# Designing a minibinder for a hemopexin repeat-containing protein from Bacillota

Target sequence: MSSIKSAIMWPNGKIYFFDGLHSTYYTFDIQSEQYDPNPKPMSDFPGLDGISIEGAIVWPTVPPLLPPPFENAYFFSSDKWYNYKIGSGLEASSPLPTKLNFQGVLPGPNGDYCIHAAMFGPDPFVYFFQYDRYYKYDVLTNRVVHGYPCLIKDDWRGVWTTGQNLTAAFVWPKLIDLRMKIYFFTPTLYMRYDVLSKKVDDGYPKPISGKWIP

Starting binder: MSEEERDRELERRIEALEAFRIAFEFSFEKQYEETLEELLRKLAEADEEEREEILEKIEELEELHEFFRSIMRKFKRYIRRRRRRLRRRRRR

Modelled complex:
Amino acid sequence: MSSIKSAIMWPNGKIYFFDGLHSTYYTFDIQSEQYDPNPKPMSDFPGLDGISIEGAIVWPTVPPLLPPPFENAYFFSSDKWYNYKIGSGLEASSPLPTKLNFQGVLPGPNGDYCIHAAMFGPDPFVYFFQYDRYYKYDVLTNRVVHGYPCLIKDDWRGVWTTGQNLTAAFVWPKLIDLRMKIYFFTPTLYMRYDVLSKKVDDGYPKPISGKWIP
Amino acid sequence: MSEEERDRELERRIEALEAFRIAFEFSFEKQYEETLEELLRKLAEADEEEREEILEKIEELEELHEFFRSIMRKFKRYIRRRRRRLRRRRRR
């Protein structure tokens, strides 16, 4: 049974799911809502093969209404941050310490500045998920908003029910049943969260396998 | 990084975030308008049983729309505040 370590919603209309062995990925087409059953090699992402990708996010920029380079994908692994320029590859300066570049994110129990999942919210903030807690991150000031971290179970009702770390989250770009939804992922399960009612929908969690990946 | 370089980078980030807000708002409003039009067409052809269900769906959609507009007002206010601070710094 397949598991995922991370996922990222890419500007080309696909979601990339990175497997837990960090040697392959699967794709899911957002428009058709169909996955490609064929695994693909991480060598397609030069500089990221061999890295255990955790949090991953396309940083909040709009593809290409403005002069390049406004599109960056951020990948997190352990206490390091990798800045990947979409269309160009990993920046030569990567990786850099998460501690020095994402002010206000606190270390986990062992002193590591990890980010397990990242999402651009339906508001002008990025959300970082770390174990059972999360951060609200201000992209204009480059720091965590005062009062964070908070517990996932307190503010994302139903999301922290599996006991597994989140591996991905993203706001779905289409309305579902007249509602705005966020999908949250663990290594094997996903949850559909309703932004207005602020809870996971009935019938979740569900297996990732067979819906998002083979 | 110099103050001037920091200010230019902040301005770029503000512009990128505003461009995202505009695209996000446009995408949502288009989906809202299309959904409402479909519901109104169904309402025009509905029998009594269907009418109540469709009216409930329209009410749910309007609640979502008001929530979304609230988010956009906060988004716009946030950007406006950051632009104002940047302008004050540059005038000195």
């Amino acid at each position: 049974m397949s598991s995922i370590k991370s996922a990222i919603m890419w500007p080309n209309g696909k979601i990339y799911f990175f497997d837990g062995l960090h040697s392959t990925y699967y794709t899911f087409d957002i428009q058709s809502e169909q996955y490609d059953p064929n695994p693909k090699p991480m060598s397609d992402f030069p500089g990221l093969d061999g890295i255990s990708i955790e949090g991953a996010i396309v940083w909040p920029t709009v593809p290409p209404l403005l002069p390049p380079p406004f599109e960056n994908a951020y990948f997190f692994s352990s206490d390091k941050w990798y800045n990947y320029k979409i269309g160009s590859g990993l920046e030569a300066s990567s990786p850099l310490p998460t501690k020095l570049n994402f002010q206000g994110v606190l270390p986990g129990p062992n002193g590591d500045y990890c980010i397990h999942a990242a999402m651009f919210g339906p508001d002008p903030f990025v959300y970082f998920f770390q174990y059972d807690r999360y951060y609200k991150y201000d992209v204009l000031t480059n720091r965590v908003v005062h009062g964070y971290p908070c517990l996932i179970k307190d503010d994302w009702r139903g999301v922290w029910t599996t006991g597994q770390n989140l591996t991905a989250a993203f706001v779905w770009p289409k309305l579902i049943d007249l509602r705005m939804k966020i999908y949250f992922f663990t290594p094997t399960l996903y949850m559909r969260y309703d932004v207005l009612s602020k809870k996971v929908d009935d019938g979740y969690p569900k297996p990732i396998s067979g819906k998002w990946i083979p | 990084m110099s103050e001037e370089e920091r200010d230019r980078e902040l301005e770029r980030r503000i512009e990128a975030l505003e461009a995202f807000r505009i695209a996000f708002e446009f995408s949502f409003e288009k989906q809202y308008e299309e959904t409402l039009e479909e519901l109104l067409r169904k309402l025009a052809e509905a029998d009594e049983e269907e009418r109540e269900e469709i009216l409930e769906k329209i009410e749910e959609l309007e609640e979502l729309h008001e929530f979304f507009r609230s988010i956009m007002r906060k988004f716009k206010r946030y950007i406006r505040r950051r632009r104002r601070r940047l302008r004050r710094r540059r005038r000195r």

All structures and changes in binding described here are computed predictions, not measurements.

## Along the target's Leu178 and Leu140

Problem 1. What does the binder substitution E60I do to predicted binding?

Solution. It becomes much weaker. Glu60, in helix 2, has no lasting target contact, while isoleucine rests against the target's Leu178. That added contact does not explain the loss, and the starting design remains the baseline.

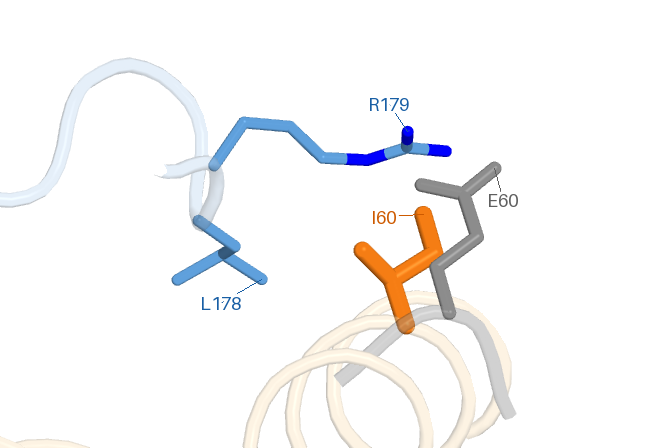
E60I near the target's Leu178 and Arg179, with the old side chain gray, the new one orange and target residues blue. The close-ups each come from a single predicted structure, whose polar contacts are dashed; only those that persist from model to model count as bonds in the text.

Problem 2. Is predicted binding better after L17I?

Solution. No, it is worse. Leu17, in helix 1, lies against the target's Phe120, Val139 and Leu140. Isoleucine keeps all three and adds Pro60, but its branch near the backbone may suit the helix or this hydrophobic patch less well.

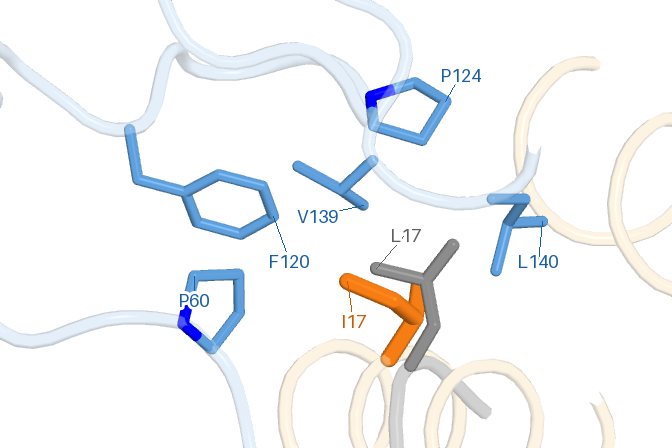
L17I among the target's Pro60, Phe120, Val139 and Leu140.

Problem 3. Is L39R deleterious to predicted binding?

Solution. Yes, severely. Leu39, in helix 1, only grazes the target's Leu178, yet with arginine the complex cannot be modelled confidently. The leucine may help hold the binder's helices together, a job poorly suited to a charged residue.

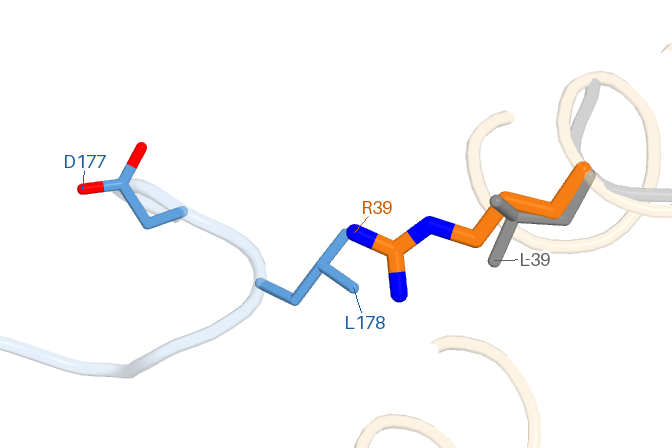
L39R, laid onto the earlier design's pose, beside the target's Asp177 and Leu178.

Problem 4. How do Y78F and R87A, both in helix 2, affect predicted binding?

Solution. It weakens greatly. Tyr78 touches the target's Pro124, Asp138 and Leu140 and hydrogen-bonds to Asp138. Phenylalanine keeps the packing and adds Phe125 but lacks the hydroxyl for that bond. Position 87 has no stable contact either way. Elsewhere, the binder's Arg13 bonds to the target's Asn142 and its Phe24 leaves Pro122. Neither substitution can be blamed individually.

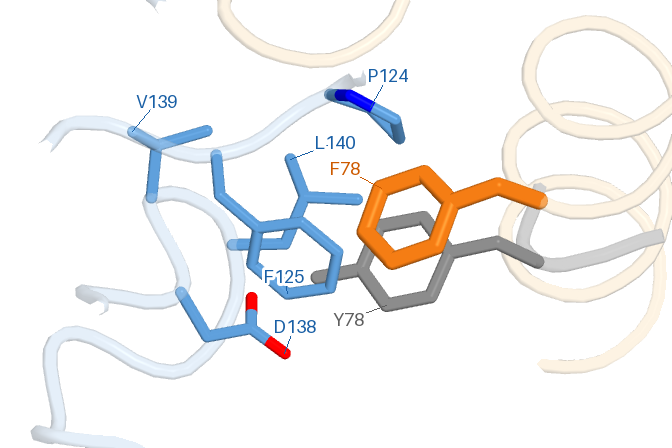
Y78F near the target's Pro124, Phe125, Asp138 and Leu140.

Problem 5. Does L17A improve predicted binding?

Solution. No, it is far worse, and no reliable pose emerges. Alanine probably cannot fill the space against the target's Phe120, Val139 and Leu140. Together with L17I, this suggests that both size and shape matter here.

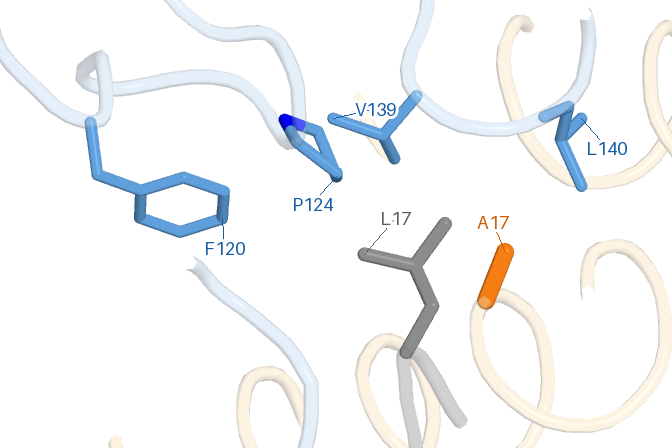
L17A facing the target's Phe120, Val139 and Leu140.

## Around the target's Phe120 to Pro124

Problem 6. Is F75R expected to harm binding?

Solution. Yes, greatly, and the binder's placement becomes uncertain. Phe75, in helix 2, lies on the target's Asp123 and Pro124. Arginine could in principle pair with the aspartate, but a nonpolar ring seems to suit this loop better.

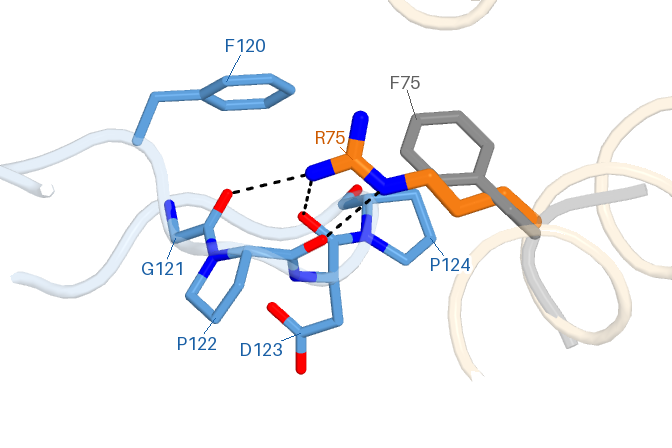
F75R beside the target's Pro122, Asp123 and Pro124.

Problem 7. What follows for predicted binding from R12Q with F68W?

Solution. It falls sharply. In helix 1, glutamine loses Arg12's faint contact with the target's Phe70. In helix 2, Trp68 meets the target's Met180, as Phe68 does. The binder's Ile71 gains Asp123, but its Phe24 and Tyr78 lose Pro122 and Pro124, respectively. The bulkier ring may displace its neighbors, though its effect is not isolated.

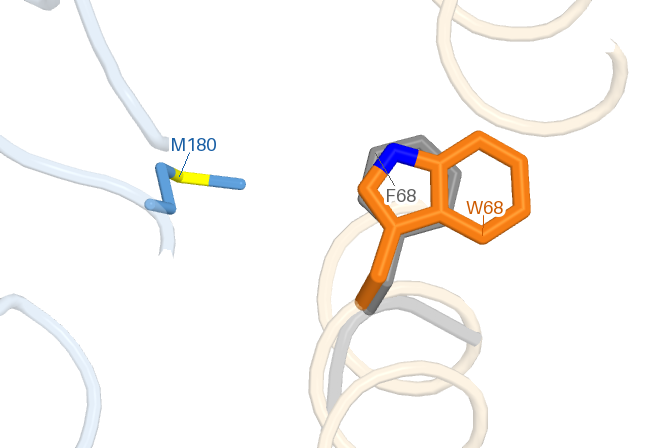
F68W against the target's Met180.

Problem 8. Is the candidate with F75Y and Y78F predicted to bind better?

Solution. No, far worse, with no dependable pose. The pair adds a hydroxyl to the ring on the target's Asp123 and Pro124 and removes the one bonded to Asp138. Burying a new polar group could be costly, but either change may contribute.

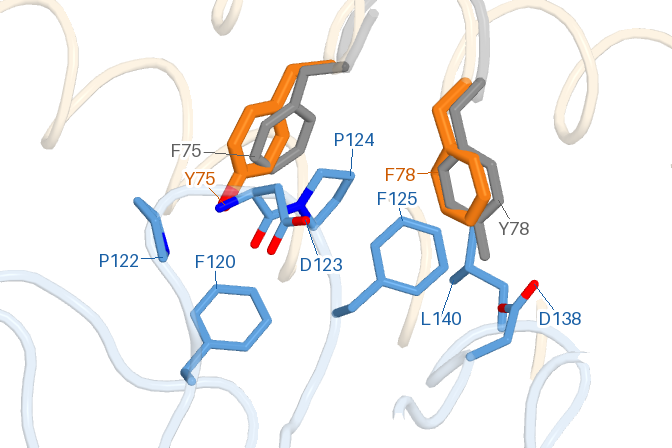
F75Y and Y78F around the target's Asp123, Pro124, Asp138 and Leu140.

Problem 9. Is I71S detrimental to modelled binding?

Solution. Yes. Ile71, in helix 2, brushes the target's Pro122 and Asp123. Serine holds no contact, and the binder's Gln31 loses its packing against the target's Leu175. A small polar side chain probably leaves this spot underfilled.

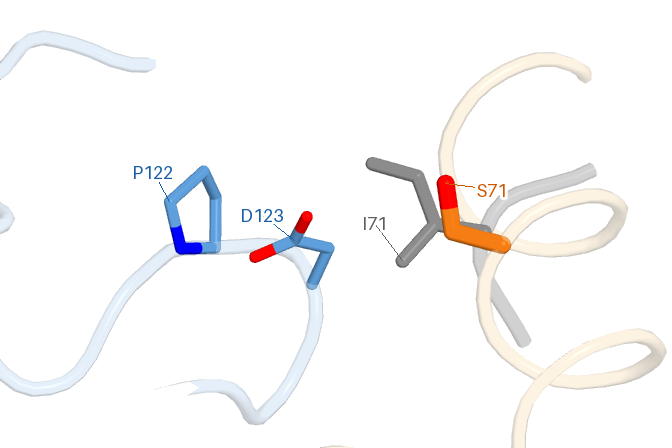
I71S near the target's Pro122 and Asp123.

Problem 10. What effect does F20I have on predicted binding?

Solution. It becomes much weaker. Phe20, in helix 1, meets the target's Phe120. Isoleucine keeps that contact and adds Pro60, but the binder's Phe24 leaves Pro122 and its Gln31 loses a hydrogen bond to Pro173's backbone. The flat ring may help seat the whole helix.

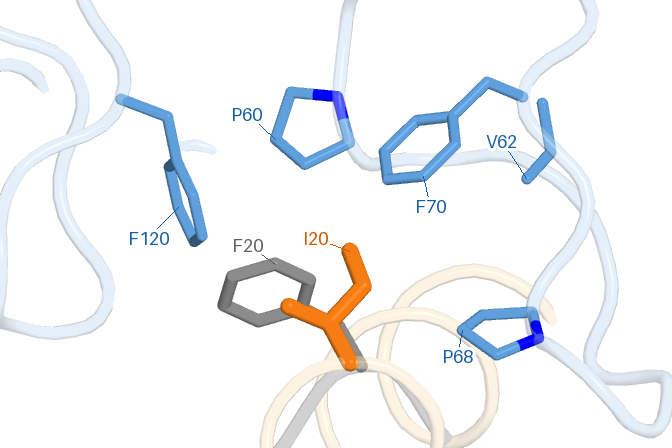
F20I near the target's Pro60 and Phe120.

Problem 11. Does predicted binding improve with Y78F and R82K?

Solution. No, it is far worse, and the pose is unresolved. Arg82, in helix 2, forms a salt bridge with the target's Asp138 and touches Leu140. Lysine keeps the charge but is shorter and lacks arginine's forked bonding group. Altering both partners of Asp138 at once may be too disruptive.

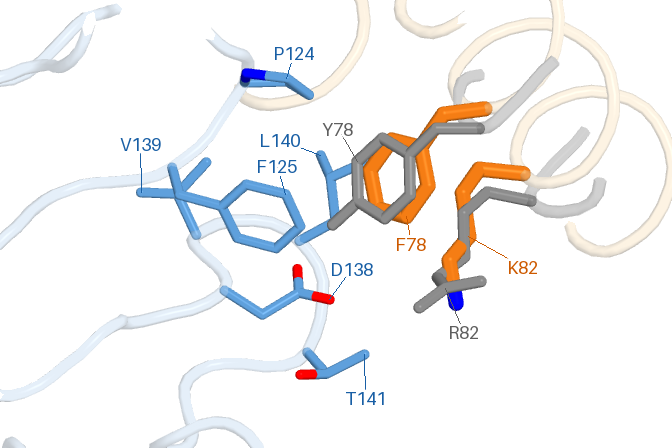
Y78F and R82K around the target's Asp138 and Leu140.

Problem 12. Is M72L deleterious to computed binding?

Solution. Yes, strongly, leaving no trustworthy pose. Met72, in helix 2, has only marginal contact with the target's Pro122, which does little to explain so large a loss.

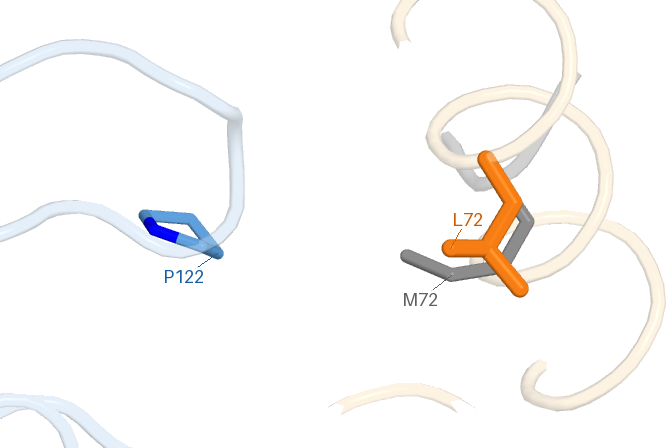
M72L beside the target's Pro122.

Problem 13. What consequence does I71M have for predicted binding?

Solution. It becomes stronger. Where isoleucine merely brushes the target's Pro122 and Asp123, methionine settles against Pro122 and Met180. Its long, flexible, nonpolar chain apparently fills space that isoleucine and serine cannot. This candidate becomes the baseline.

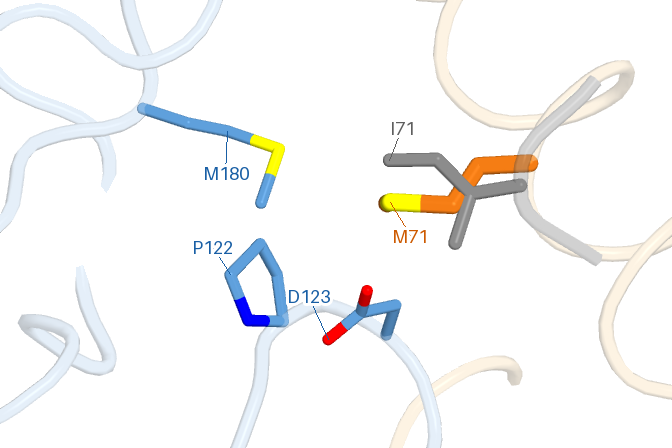
I71M among the target's Pro122, Asp123 and Met180.

## At the target's Asp138 and Pro173

Problem 14. Is predicted binding better after I14M with R82D?

Solution. No, it is far worse. Met14, in helix 1, preserves isoleucine's contact with the target's Leu140. Asp82 loses both Leu140 and the salt bridge to Asp138. The binder's Arg81 takes over the bridge and its Phe68 gains contact with Met180, without rescuing the candidate. Repulsion between the aspartates is a plausible cause, though I14M may contribute.

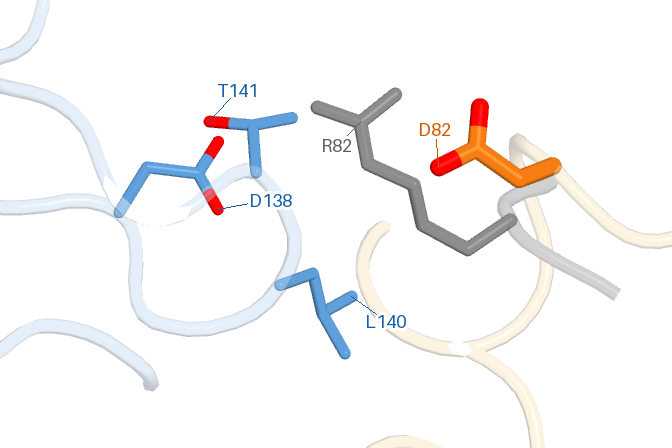
R82D near the target's Asp138 and Leu140.

Problem 15. Are F28W and F67L together harmful to predicted binding?

Solution. Yes. In helix 1, Trp28 keeps phenylalanine's contacts with the target's Leu175 and Met180 and adds Pro173 and Lys174. In helix 2, Leu67 retains Val195 and Leu196. The binder's Arg13 gains Leu140, but its Gln31 and Leu64 stop packing against Leu175. Tryptophan may crowd this loop, or the smaller leucine may cover its patch less well.

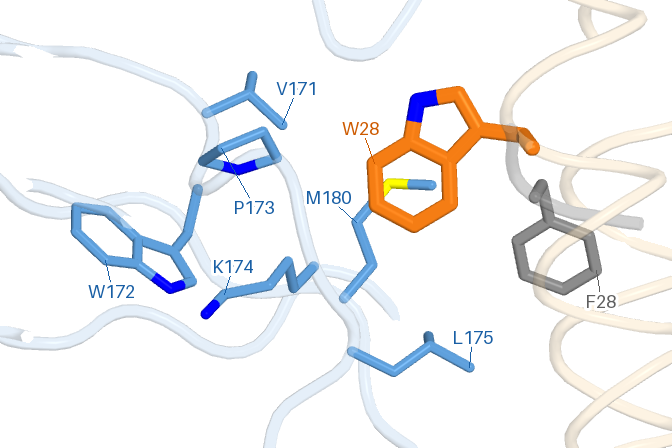
F28W beside the target's Pro173, Lys174, Leu175 and Met180.

Problem 16. How does S27N change predicted binding?

Solution. It strengthens it. Ser27, in helix 1, scarcely reaches the target's Pro173. The longer asparagine donates a hydrogen bond to that residue's backbone, which likely explains the gain. S27N joins I71M in the baseline.

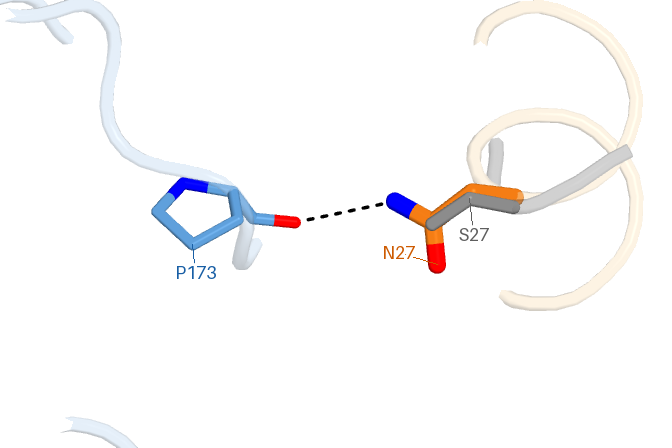
S27N beside the target's Pro173.

Problem 17. Does Y78T give better predicted binding?

Solution. No, far worse. Tyr78 here covers the target's Pro124, Phe125, Asp138 and Leu140 and bonds to Asp138. Threonine only skims Leu140, and the binder's Arg13 loses the target's Thr61. A hydroxyl on so short a side chain apparently cannot replace the ring.

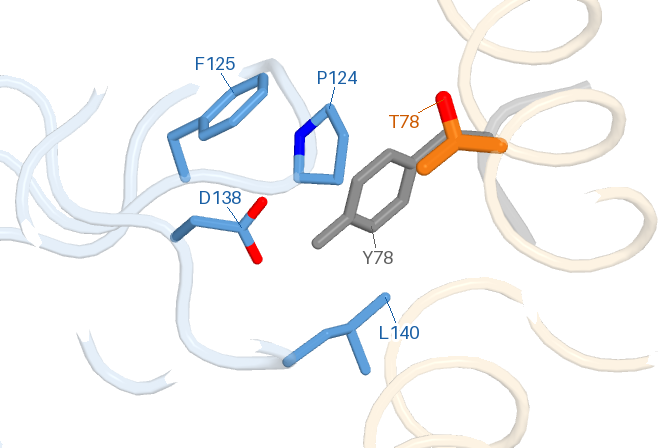
Y78T near the target's Pro124, Phe125, Asp138 and Leu140.

Problem 18. Is F28Y with Y78F deleterious to predicted binding?

Solution. No, it is advantageous. Tyr28 keeps the target's Leu175 and Met180, adds Pro173 and hydrogen-bonds to Trp172's backbone. Phe78 gives up Asp138 but retains Pro124, Phe125 and Leu140.

Elsewhere, the binder's Arg13 touches the target's Leu140 and bonds to its backbone, and the binder's Tyr32 gains Leu175. The binder's Lys57, Glu63 and Leu64 lose Leu178, Leu196 and Leu175, respectively.

The new bond from Tyr28 may help, but neither substitution is tested alone. Y78F also appears in three much poorer candidates, so its value may depend on context. Both substitutions enter the baseline.

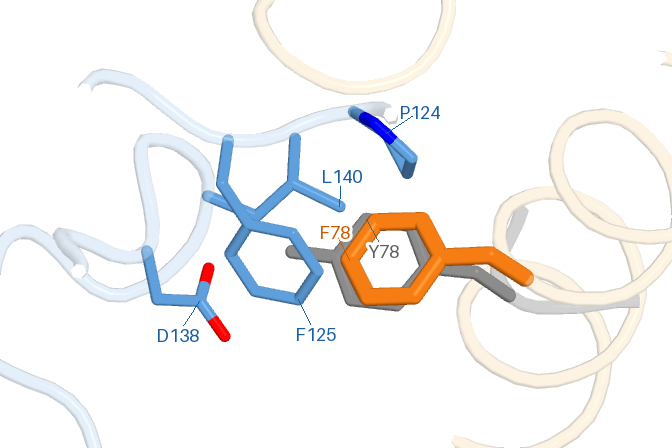
Y78F against the target's Pro124, Phe125 and Leu140, with Asp138 nearby.

## What the target asks of a binder

The best design carries S27N, F28Y, I71M and Y78F. Its interface is modelled with confidence, and its predicted binding is far better than the starting design's.

Final binder: MSEEERDRELERRIEALEAFRIAFEFNYEKQYEETLEELLRKLAEADEEEREEILEKIEELEELHEFFRSMMRKFKRFIRRRRRRLRRRRRR

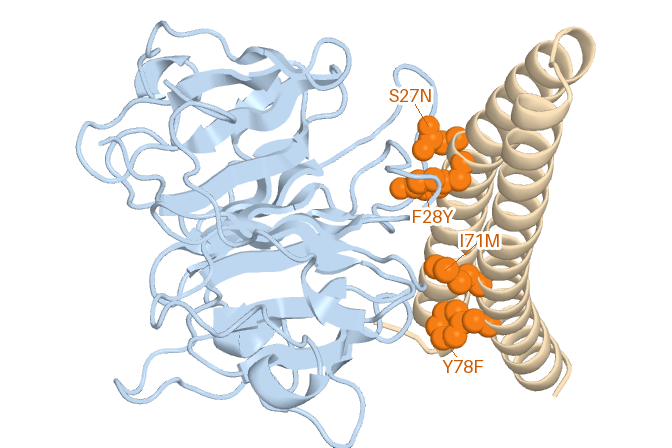
The final complex, with the target pale blue, the binder pale orange and side chains that differ from the start as orange spheres.

The predictions favor a broad nonpolar face. The binder's Leu17 and Phe20 cover the target's Phe120, while its Phe75 and an aromatic ring at 78 cover Pro124. A long, flexible methionine at binder position 71 reaches the target's Pro122 and Met180, alongside the binder's Phe24 and Phe68.

They also favor well-placed polar groups. The binder's Asn27, Tyr28 and Gln31 bond to the backbone of the target's loop from Trp172 to Leu175, and its Arg82 pairs with Asp138.

The predictions argue against small side chains at binder positions 17, 71 and 78, isoleucine at 17, 20 or 60, arginine at 39 or 75, and leucine at 72. Tryptophan at 28 or 68, tyrosine at 75 and replacements for Arg82 also fare poorly, though only in pairs. An extra contact alone does not ensure better predicted binding, so judge each substitution by its fit and by what happens to its neighbors.